# Fitting a helical minibinder to a winged helix-turn-helix regulator

How can a small protein cover a hydrophobic surface while accommodating the charged and polar groups scattered across it? That is the problem posed by this largely helical site on a winged helix-turn-helix transcriptional regulator from Bacillaceae.

The target sequence, which may be a single domain of the protein: MVEVTALKYLMEQYEEVVMFINRKLTAFLAEQLAGEVTAEQFFVLRSIKKYGPCPISMLEGWNNENRNVILIITERLINKGYVIRTIDPQDSRVTLLETTEQAEDVLKSGEEKMYQFISPYLGDLEQEEVESFTRIYKKIHDSIRKKESHSV

The starting design, a 72-residue minibinder that meets the target with two helices: NEEKKREKERKIRIVEAIMYAFEALYLLFMAVLDRLGPDDPEYQKIRERLRKRHNQFMQIMDAVLSFIRRLP

Here is the predicted structure of the unmutated complex.
């Protein structure tokens, strides 16, 4: 049984780790990808590579950004030659986005730099620790699902 | 080369374990917040903040995982 105080502490630790990683990542990418893309541009570009050809509305959901921000980012990526617009052949009112071959090096380089940024913080997790994380996730997931079933 | 394959798989398992742990914590926090105040505006602000930060973290880890999977 998990007490309220323990849950508050876990939430604070979770947010500290996530905020630390996000701040360090932003600083790291500002230096490593300078002149190519910002961190926001990189993740939007990566979303288009992964899910494209796709409409802008899909990017809004994936990036948790409003439409105006996504439009500005995609225009920048188009101007850099990383993204192209096409017309949906099934609905001419819909614009689809997809990456170009020029984007491939930036995407691969950015993913390598994300690894370089993260690797010092991964720590020396053992096989048993990896298995423990998986068991904990399963317990939590199953507990949530069971309580949702009983509520309904 | 067999050694390299083992090291690659170890890196994948470590990153996936971290992602599983953070996903589990995120789901727990969201479930608790949903019970305490599903319509409370202050809890809605906390949920949105946690969702945004969690998504950003998972995007980073997924990019890391993509790189590791491309290693020889």
């Amino acid at each position: 049984m998990v007490e309220v105080t323990a849950l508050k502490y876990l939430m604070e630790q979770y947010e500290e780790v996530v905020m630390f990683i996000n701040r360090k990542l932003t600083a790291f990418l500002a230096e490593q990808l300078a002149g190519e893309v910002t961190a926001e541009q990189f993740f939007v570009l990566r979303s288009i590579k992964k899910y494209g050809p796709c409409p802008i509305s899909m990017l809004e959901g994936w990036n948790n950004e409003n439409r105006n921000v996504i439009l500005i980012i995609t225009e920048r990526l188009i101007n850099k030659g990383y993204v192209i617009r096409t017309i949906d052949p099934q609905d001419s009112r819909v614009t689809l986005l997809e990456t170009t071959e020029q984007a491939e090096d930036v995407l691969k380089s950015g993913e390598e730099k994300m690894y370089q940024f993260i690797s010092p913080y991964l720590g020396d997790l053992e096989q048993e620790e990896v298995e423990s994380f998986t068991r904990i996730y399963k317990k939590i997931h199953d507990s949530i699902r069971k309580k949702e079933s009983h509520s309904v | 080369n067999e050694e390299k394959k083992r090291e690659k798989e170890r890196k994948i398992r470590i990153v996936e374990a971290i992602m599983y742990a953070f996903e589990a914590l995120y789901l727990l926090f969201m479930a608790v917040l949903d019970r305490l105040g599903p319509d409370d505006p202050e809890y809605q602000k906390i949920r949105e903040r946690l969702r945004k930060r969690h998504n950003q973290f998972m995007q980073i880890m997924d990019a890391v995982l993509s790189f590791i999977r491309r290693l020889p």

All structures and outcomes here are computed, reflecting the predicted quality of the interface with no experiment behind them. Each design makes one or more substitutions in the binder and is compared with the baseline, the best design so far.

## Edges of the interface

Q: What does Y20L do in the binder's first helix?

A: Predicted affinity is about the same. Binder Tyr20 only grazes target Thr134 and Tyr137, whereas leucine rests against target Tyr137, Lys138 and His141. The closer packing brings no net gain, and the starting design remains the baseline.

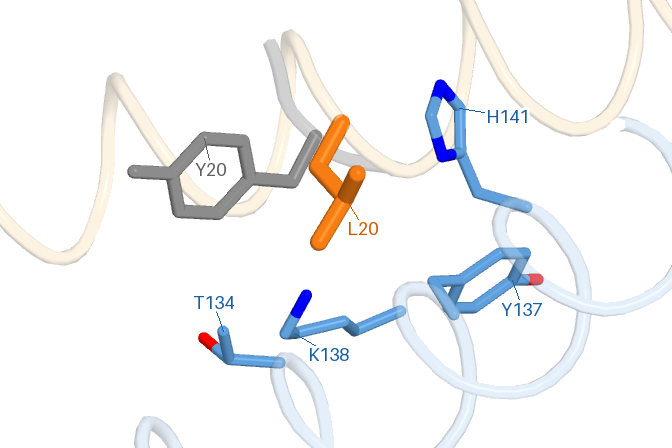
Y20L, with the old side chain in gray, the new one in orange, and target Thr134, Tyr137, Lys138 and His141 in blue. Here and below, any dashes link polar atoms that lie close in one sampled model; the description keeps to bonds found in a majority of the models.

Q: How does V32A fare, farther along that helix?

A: It comes out level in the prediction and is not kept. Valine just brushes target Leu7, and alanine packs against it despite being smaller, so valine's extra methyl groups appear dispensable.

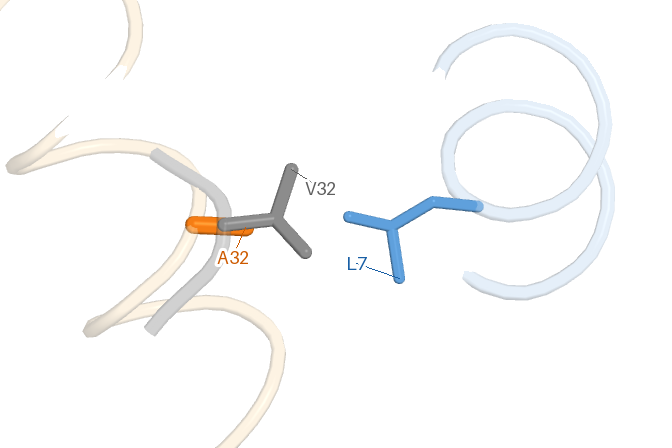
V32A beside target Leu7.

Q: What about E48Y, in the second helix?

A: Predicted affinity holds steady. Binder Glu48 has no lasting partner, while tyrosine reaches Asn64 in a target loop. Binder Lys52 gains a salt bridge to target Glu65, but binder Gln59 loses its hydrogen bond to the backbone of target Trp62. Gains and losses may cancel, and the baseline stays.

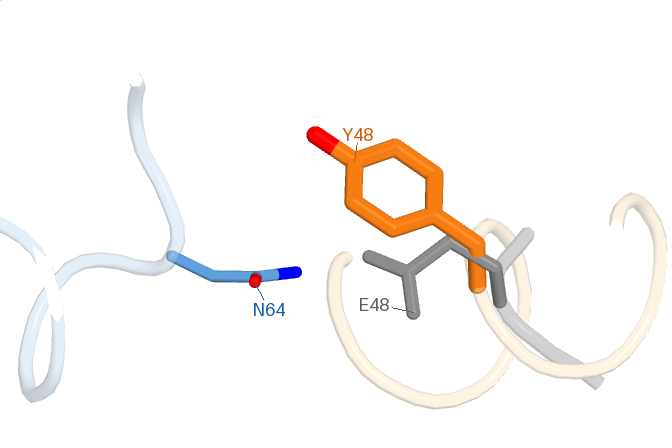
E48Y beside target Asn64.

## The second helix near target Arg46 and Tyr115

Q: What happens with A63Y?

A: Predicted affinity is much lower. Binder Ala63 lies against target Arg46, and tyrosine adds contacts with target Phe43 and Met114. However, neighbouring binder Asp62 loses its backbone hydrogen bond to that arginine. The ring probably crowds a spot where the helix needs to lie close, so alanine stays.

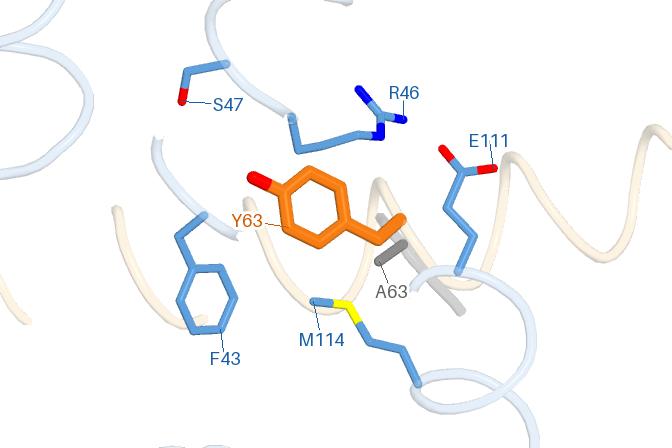
A63Y among target Phe43, Arg46, Glu111 and Met114.

Q: How does V32I/F67V compare?

A: The pair comes out behind in the prediction and is dropped. Binder Ile32 packs against target Leu7. At binder position 67, valine keeps phenylalanine's contacts with target Glu111 and Tyr115 but no longer reaches Glu112. Losing the broad aromatic face is a plausible cause, though neither substitution is tested alone.

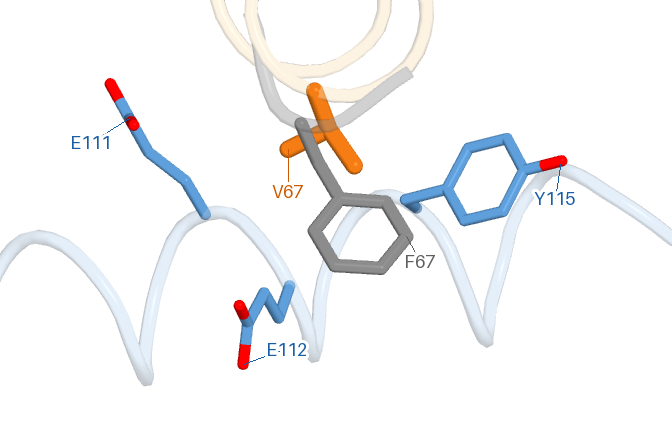
F67V beside target Glu111, Glu112 and Tyr115.

## Around target Tyr137 and Phe43

Q: What is the effect of Y20N/Q56L?

A: Predicted affinity is higher, and this design becomes the baseline. Binder Asn20 settles against target Tyr137, which tyrosine only skimmed. In the second helix, binder Leu56 trades glutamine's hydrogen bond to target Asn22 for packing against Asn22 and Phe43, while binder Arg53 and Phe57 gain backbone hydrogen bonds to that asparagine. Leucine may supply a hydrophobic surface while leaving the target's amide satisfied, but the credit belongs to the pair.

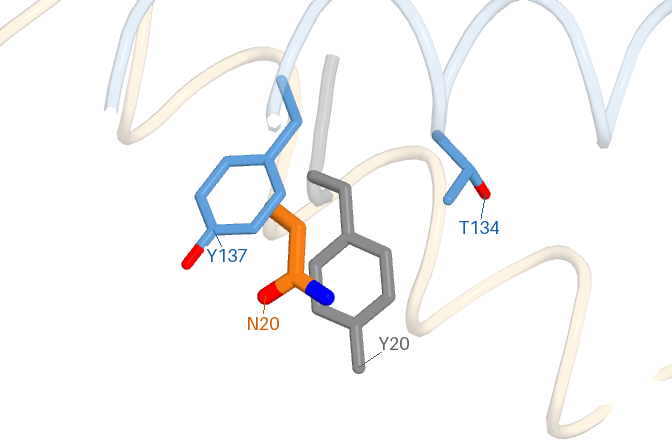
Y20N beside target Thr134 and Tyr137.

Q: Where does Q59E leave the design?

A: It is about even in the prediction. Binder Gln59 touches target Phe43. Glutamate keeps that contact, adds target Trp62 and forms salt bridges with target Arg46 and Lys50. The cost of stripping water from a charge may offset the attraction, and glutamine stays.

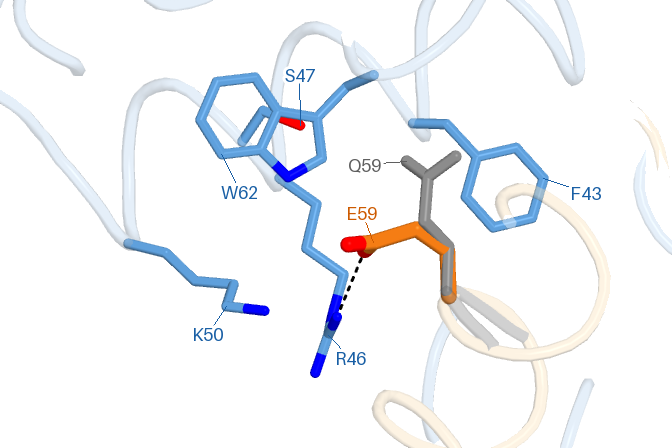
Q59E among target Phe43, Arg46, Lys50 and Trp62.

Q: What follows from A17M/N20Y?

A: Predicted affinity is lower, so neither is kept. Binder Met17 packs against target Val130 and Glu131, where alanine made only glancing contacts nearby. Binder Tyr20 leans on target Thr134 instead of Tyr137, and binder Ile14 loses target Leu122. The added bulk may shift the first helix, though either substitution could be responsible.

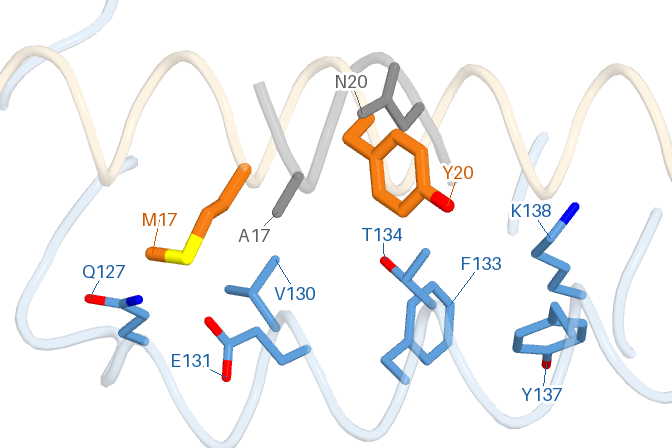
A17M/N20Y near target Val130, Glu131, Thr134 and Tyr137.

## Between target Arg46 and Glu111

Q: How does F67Y perform?

A: Predicted affinity is essentially unchanged. Tyrosine covers target Glu111, Glu112 and Tyr115 just as phenylalanine does, suggesting that the ring does the work and the hydroxyl adds little. The baseline keeps Phe67.

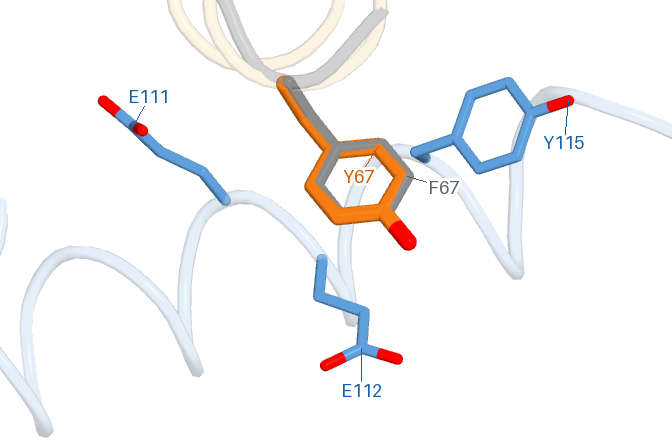
F67Y beside target Glu111, Glu112 and Tyr115.

Q: What does A63E do?

A: It comes out far behind in the prediction and is discarded. Glutamate adds a salt bridge to alanine's contact with target Arg46 and reaches target Met114, but sits near the like charge of target Glu111. Binder Asp62 and Ser66 also lose their polar bonds to Arg46. Repulsion may contribute, yet neutral tyrosine fares badly here too, which points to size as the shared problem.

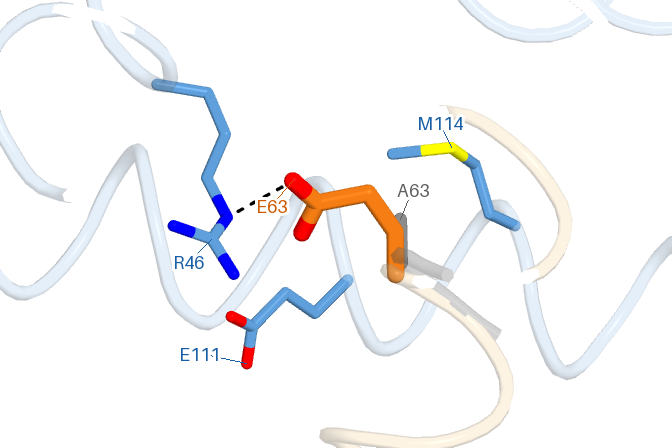
A63E among target Arg46, Glu111 and Met114.

Q: And what does A63G do?

A: This design comes out ahead in the prediction and becomes the baseline. Without alanine's methyl group, binder Gly63 only brushes target Arg46, Glu111 and Met114. Binder Ile60 gains contact with target Ile21, and binder Ser66 moves its hydrogen bond from target Arg46 to Glu111. Glycine usually destabilizes a helix, but here the extra room seems to let its neighbours fit better.

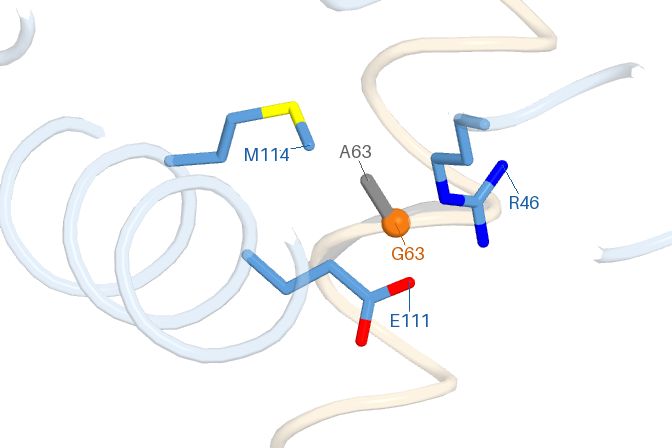
A63G among target Arg46, Glu111 and Met114.

## Along the target's N-terminal helix

Q: What is the result of R53V?

A: Predicted affinity is lower. Binder Arg53, in the second helix, forms a salt bridge with target Glu15, touches Met19 and makes a backbone hydrogen bond to Asn22. Valine packs against target Tyr14, Glu15, Val18 and Met19 but lacks those polar bonds. Hydrophobic contact apparently cannot replace them, although packing is lost elsewhere too. Arginine stays.

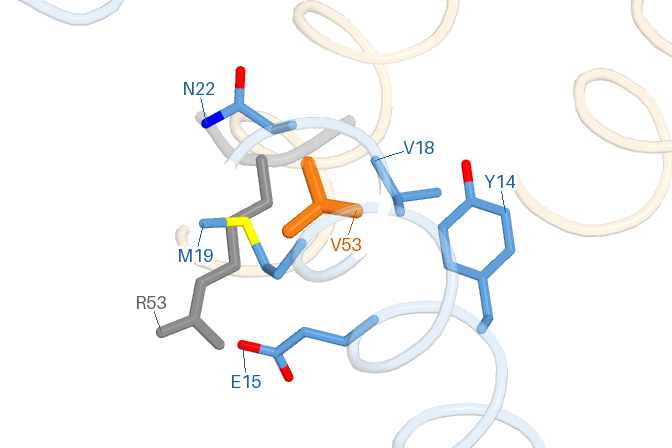
R53V among target Tyr14, Glu15, Val18, Met19 and Asn22.

Q: How does L28I/L50E turn out?

A: It ties with the baseline in the prediction and is not adopted. Binder Ile28 retains leucine's contact with target Ile140 and adds Met11. Binder Glu50 lies against target Glu15 as leucine did, now bringing like charges together. The contacts do not settle why this carries no net penalty.

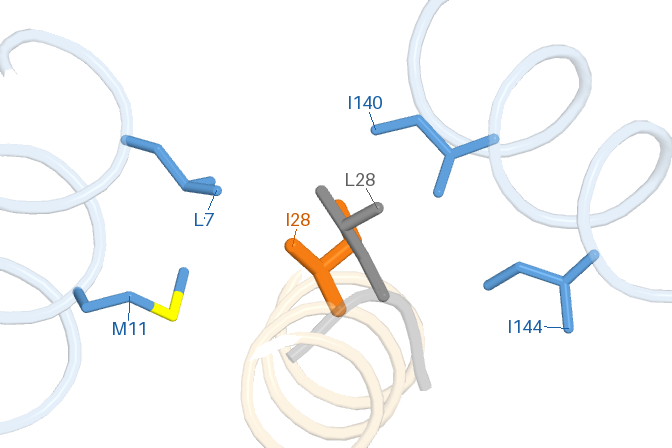
L28I among target Leu7, Met11, Ile140 and Ile144.

Q: What comes of F57A?

A: The design falls behind in the prediction. Alanine preserves the contact with target Val18 and the backbone hydrogen bond to target Asn22, but cannot reach target Ile21. Binder Phe22 picks up that isoleucine, apparently without making up for the missing ring. The baseline keeps Phe57.

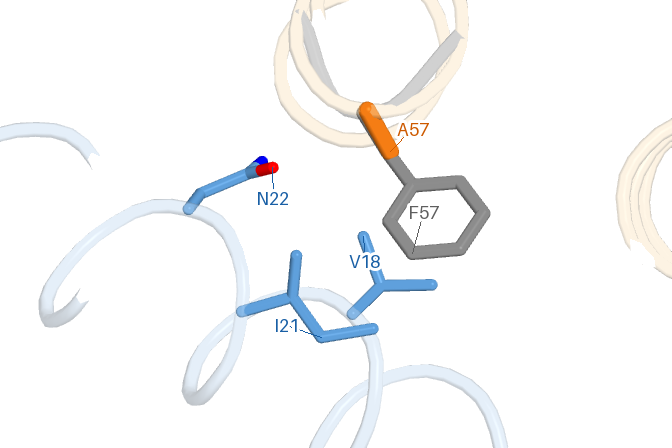
F57A beside target Val18, Ile21 and Asn22.

## The Arg46 patch and the target's C-terminal helices

Q: How does N20R/G63A fare?

A: Predicted affinity is lower, and the baseline stands. Binder Arg20 gives up asparagine's packing against target Tyr137 and merely grazes Thr134. Binder Ala63 again presses on target Arg46, while binder Ile60 loses target Ile21. The earlier comparison of alanine with glycine suggests that the methyl group contributes, but arginine's share is unknown.

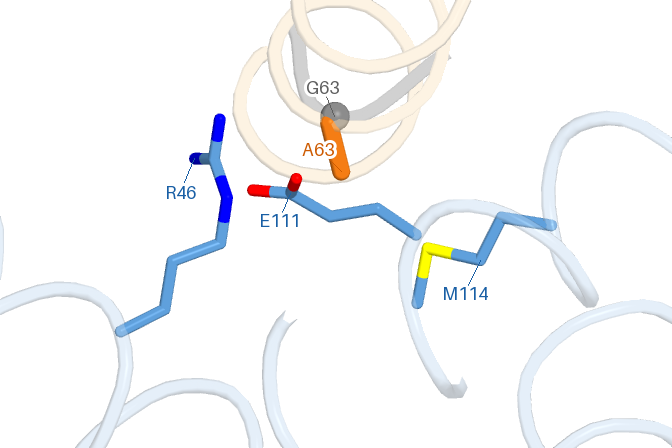
G63A among target Arg46, Glu111 and Met114.

Q: What about N20W/G63Q?

A: Predicted affinity is much lower, and both are dropped. Binder Trp20 lies against target Lys138 and His141 instead of Tyr137. Binder Gln63 packs against target Arg46 and Met114, which glycine hardly touched, and binder Asp62 loses its backbone hydrogen bond to Arg46. The same loss accompanies tyrosine and glutamate at position 63, so crowding is a likely factor, though tryptophan may matter too.

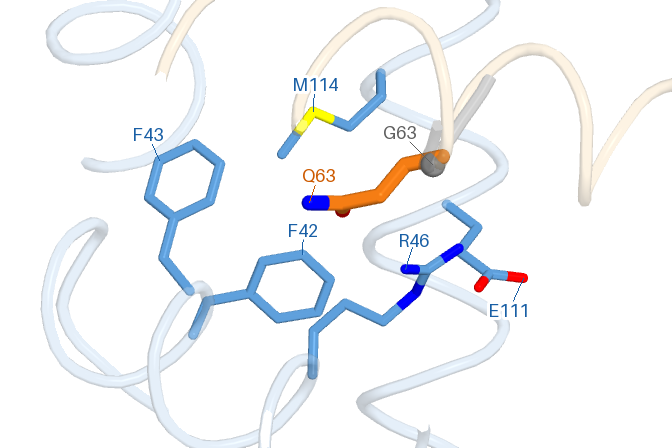
G63Q among target Phe42, Phe43, Arg46, Glu111 and Met114.

Q: What happens with E23D?

A: Predicted affinity scarcely moves. Binder Glu23, in the first helix, has no stable target contact, and the shorter aspartate only skims target His141. This position seems peripheral, and glutamate stays.

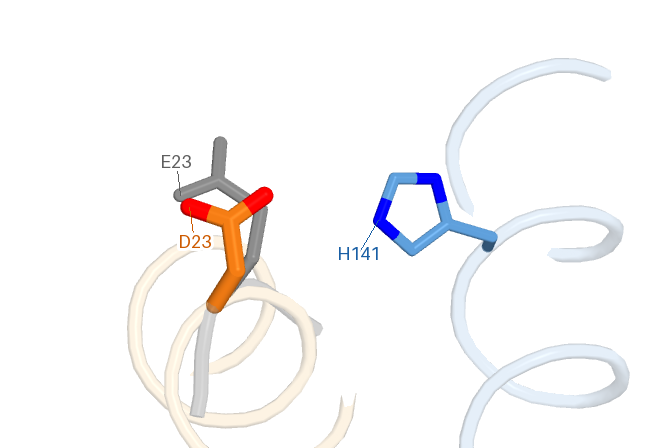
E23D near target His141.

Q: How does A21G/V64M compare?

A: It comes out behind in the prediction and is set aside. Binder Gly21 loosens alanine's contact with target Phe133. Binder Met64 meets target Met114, Tyr115 and Ile118, as valine does, while binder Ser66 switches its hydrogen bond from target Glu111 back to Arg46. Lost packing in the first helix, extra bulk in the second, or both could explain the decline.

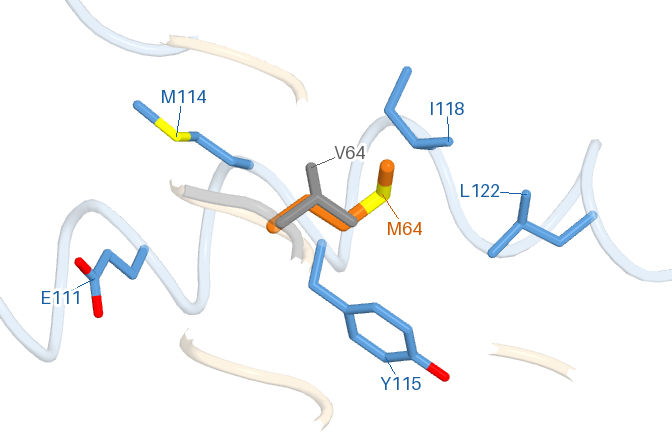
V64M among target Met114, Tyr115 and Ile118.

Q: What is the effect of K11H/F67Y?

A: Predicted affinity is about the same, so the baseline is retained. In the first helix, binder His11 preserves lysine's hydrogen bond to target Tyr115 and adds contact with Leu122. Binder Tyr67 again matches phenylalanine's packing against target Glu111, Glu112 and Tyr115. Each seems to fill its predecessor's role.

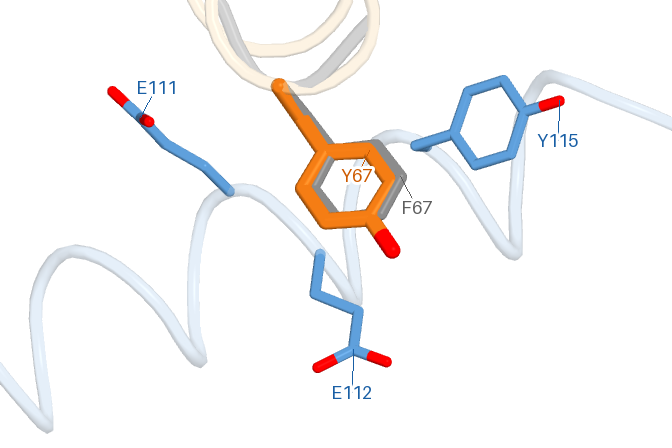
F67Y beside target Glu111, Glu112 and Tyr115.

## The whole interface

The best design carries Y20N/Q56L/A63G. Its predicted affinity is much higher than the starting design's, and its interface is modelled with confidence.

Its sequence: NEEKKREKERKIRIVEAIMNAFEALYLLFMAVLDRLGPDDPEYQKIRERLRKRHNLFMQIMDGVLSFIRRLP

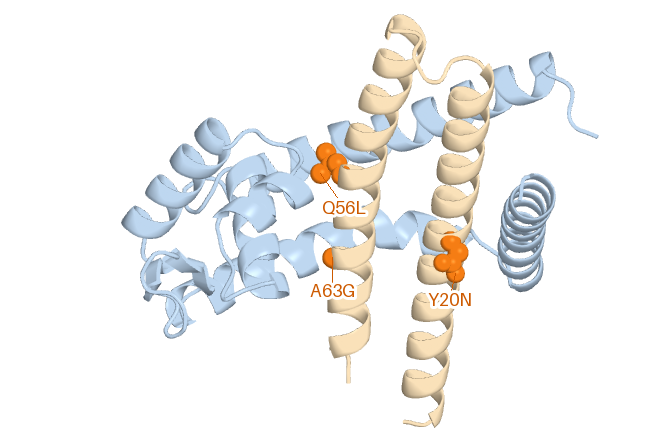
The final complex, with the target in pale blue, the binder in pale orange and the side chains that differ from the start as orange spheres.

The predictions favor a broad hydrophobic face with well-placed polar partners. Binder Phe22, Leu25 and Phe29 cover the region around target Tyr14, while binder Ile60 and Val64 meet target Phe43 and Ile118 respectively, though none is tested alone. The comparisons support a large hydrophobic side chain at binder position 57 and arginine at 53, opposite target Glu15. Either phenylalanine or tyrosine suits binder position 67, and binder Asn20 and Leu56 are favored as a pair.

The clearest predicted preference is for room at binder position 63: glycine leads alanine, and every design with a larger residue there falls far behind. The predictions favor avoiding bulk at that spot, keeping the Phe57 ring and Arg53 charge on the binder, and passing up new contacts that cost binder Asp62 its hold on target Arg46.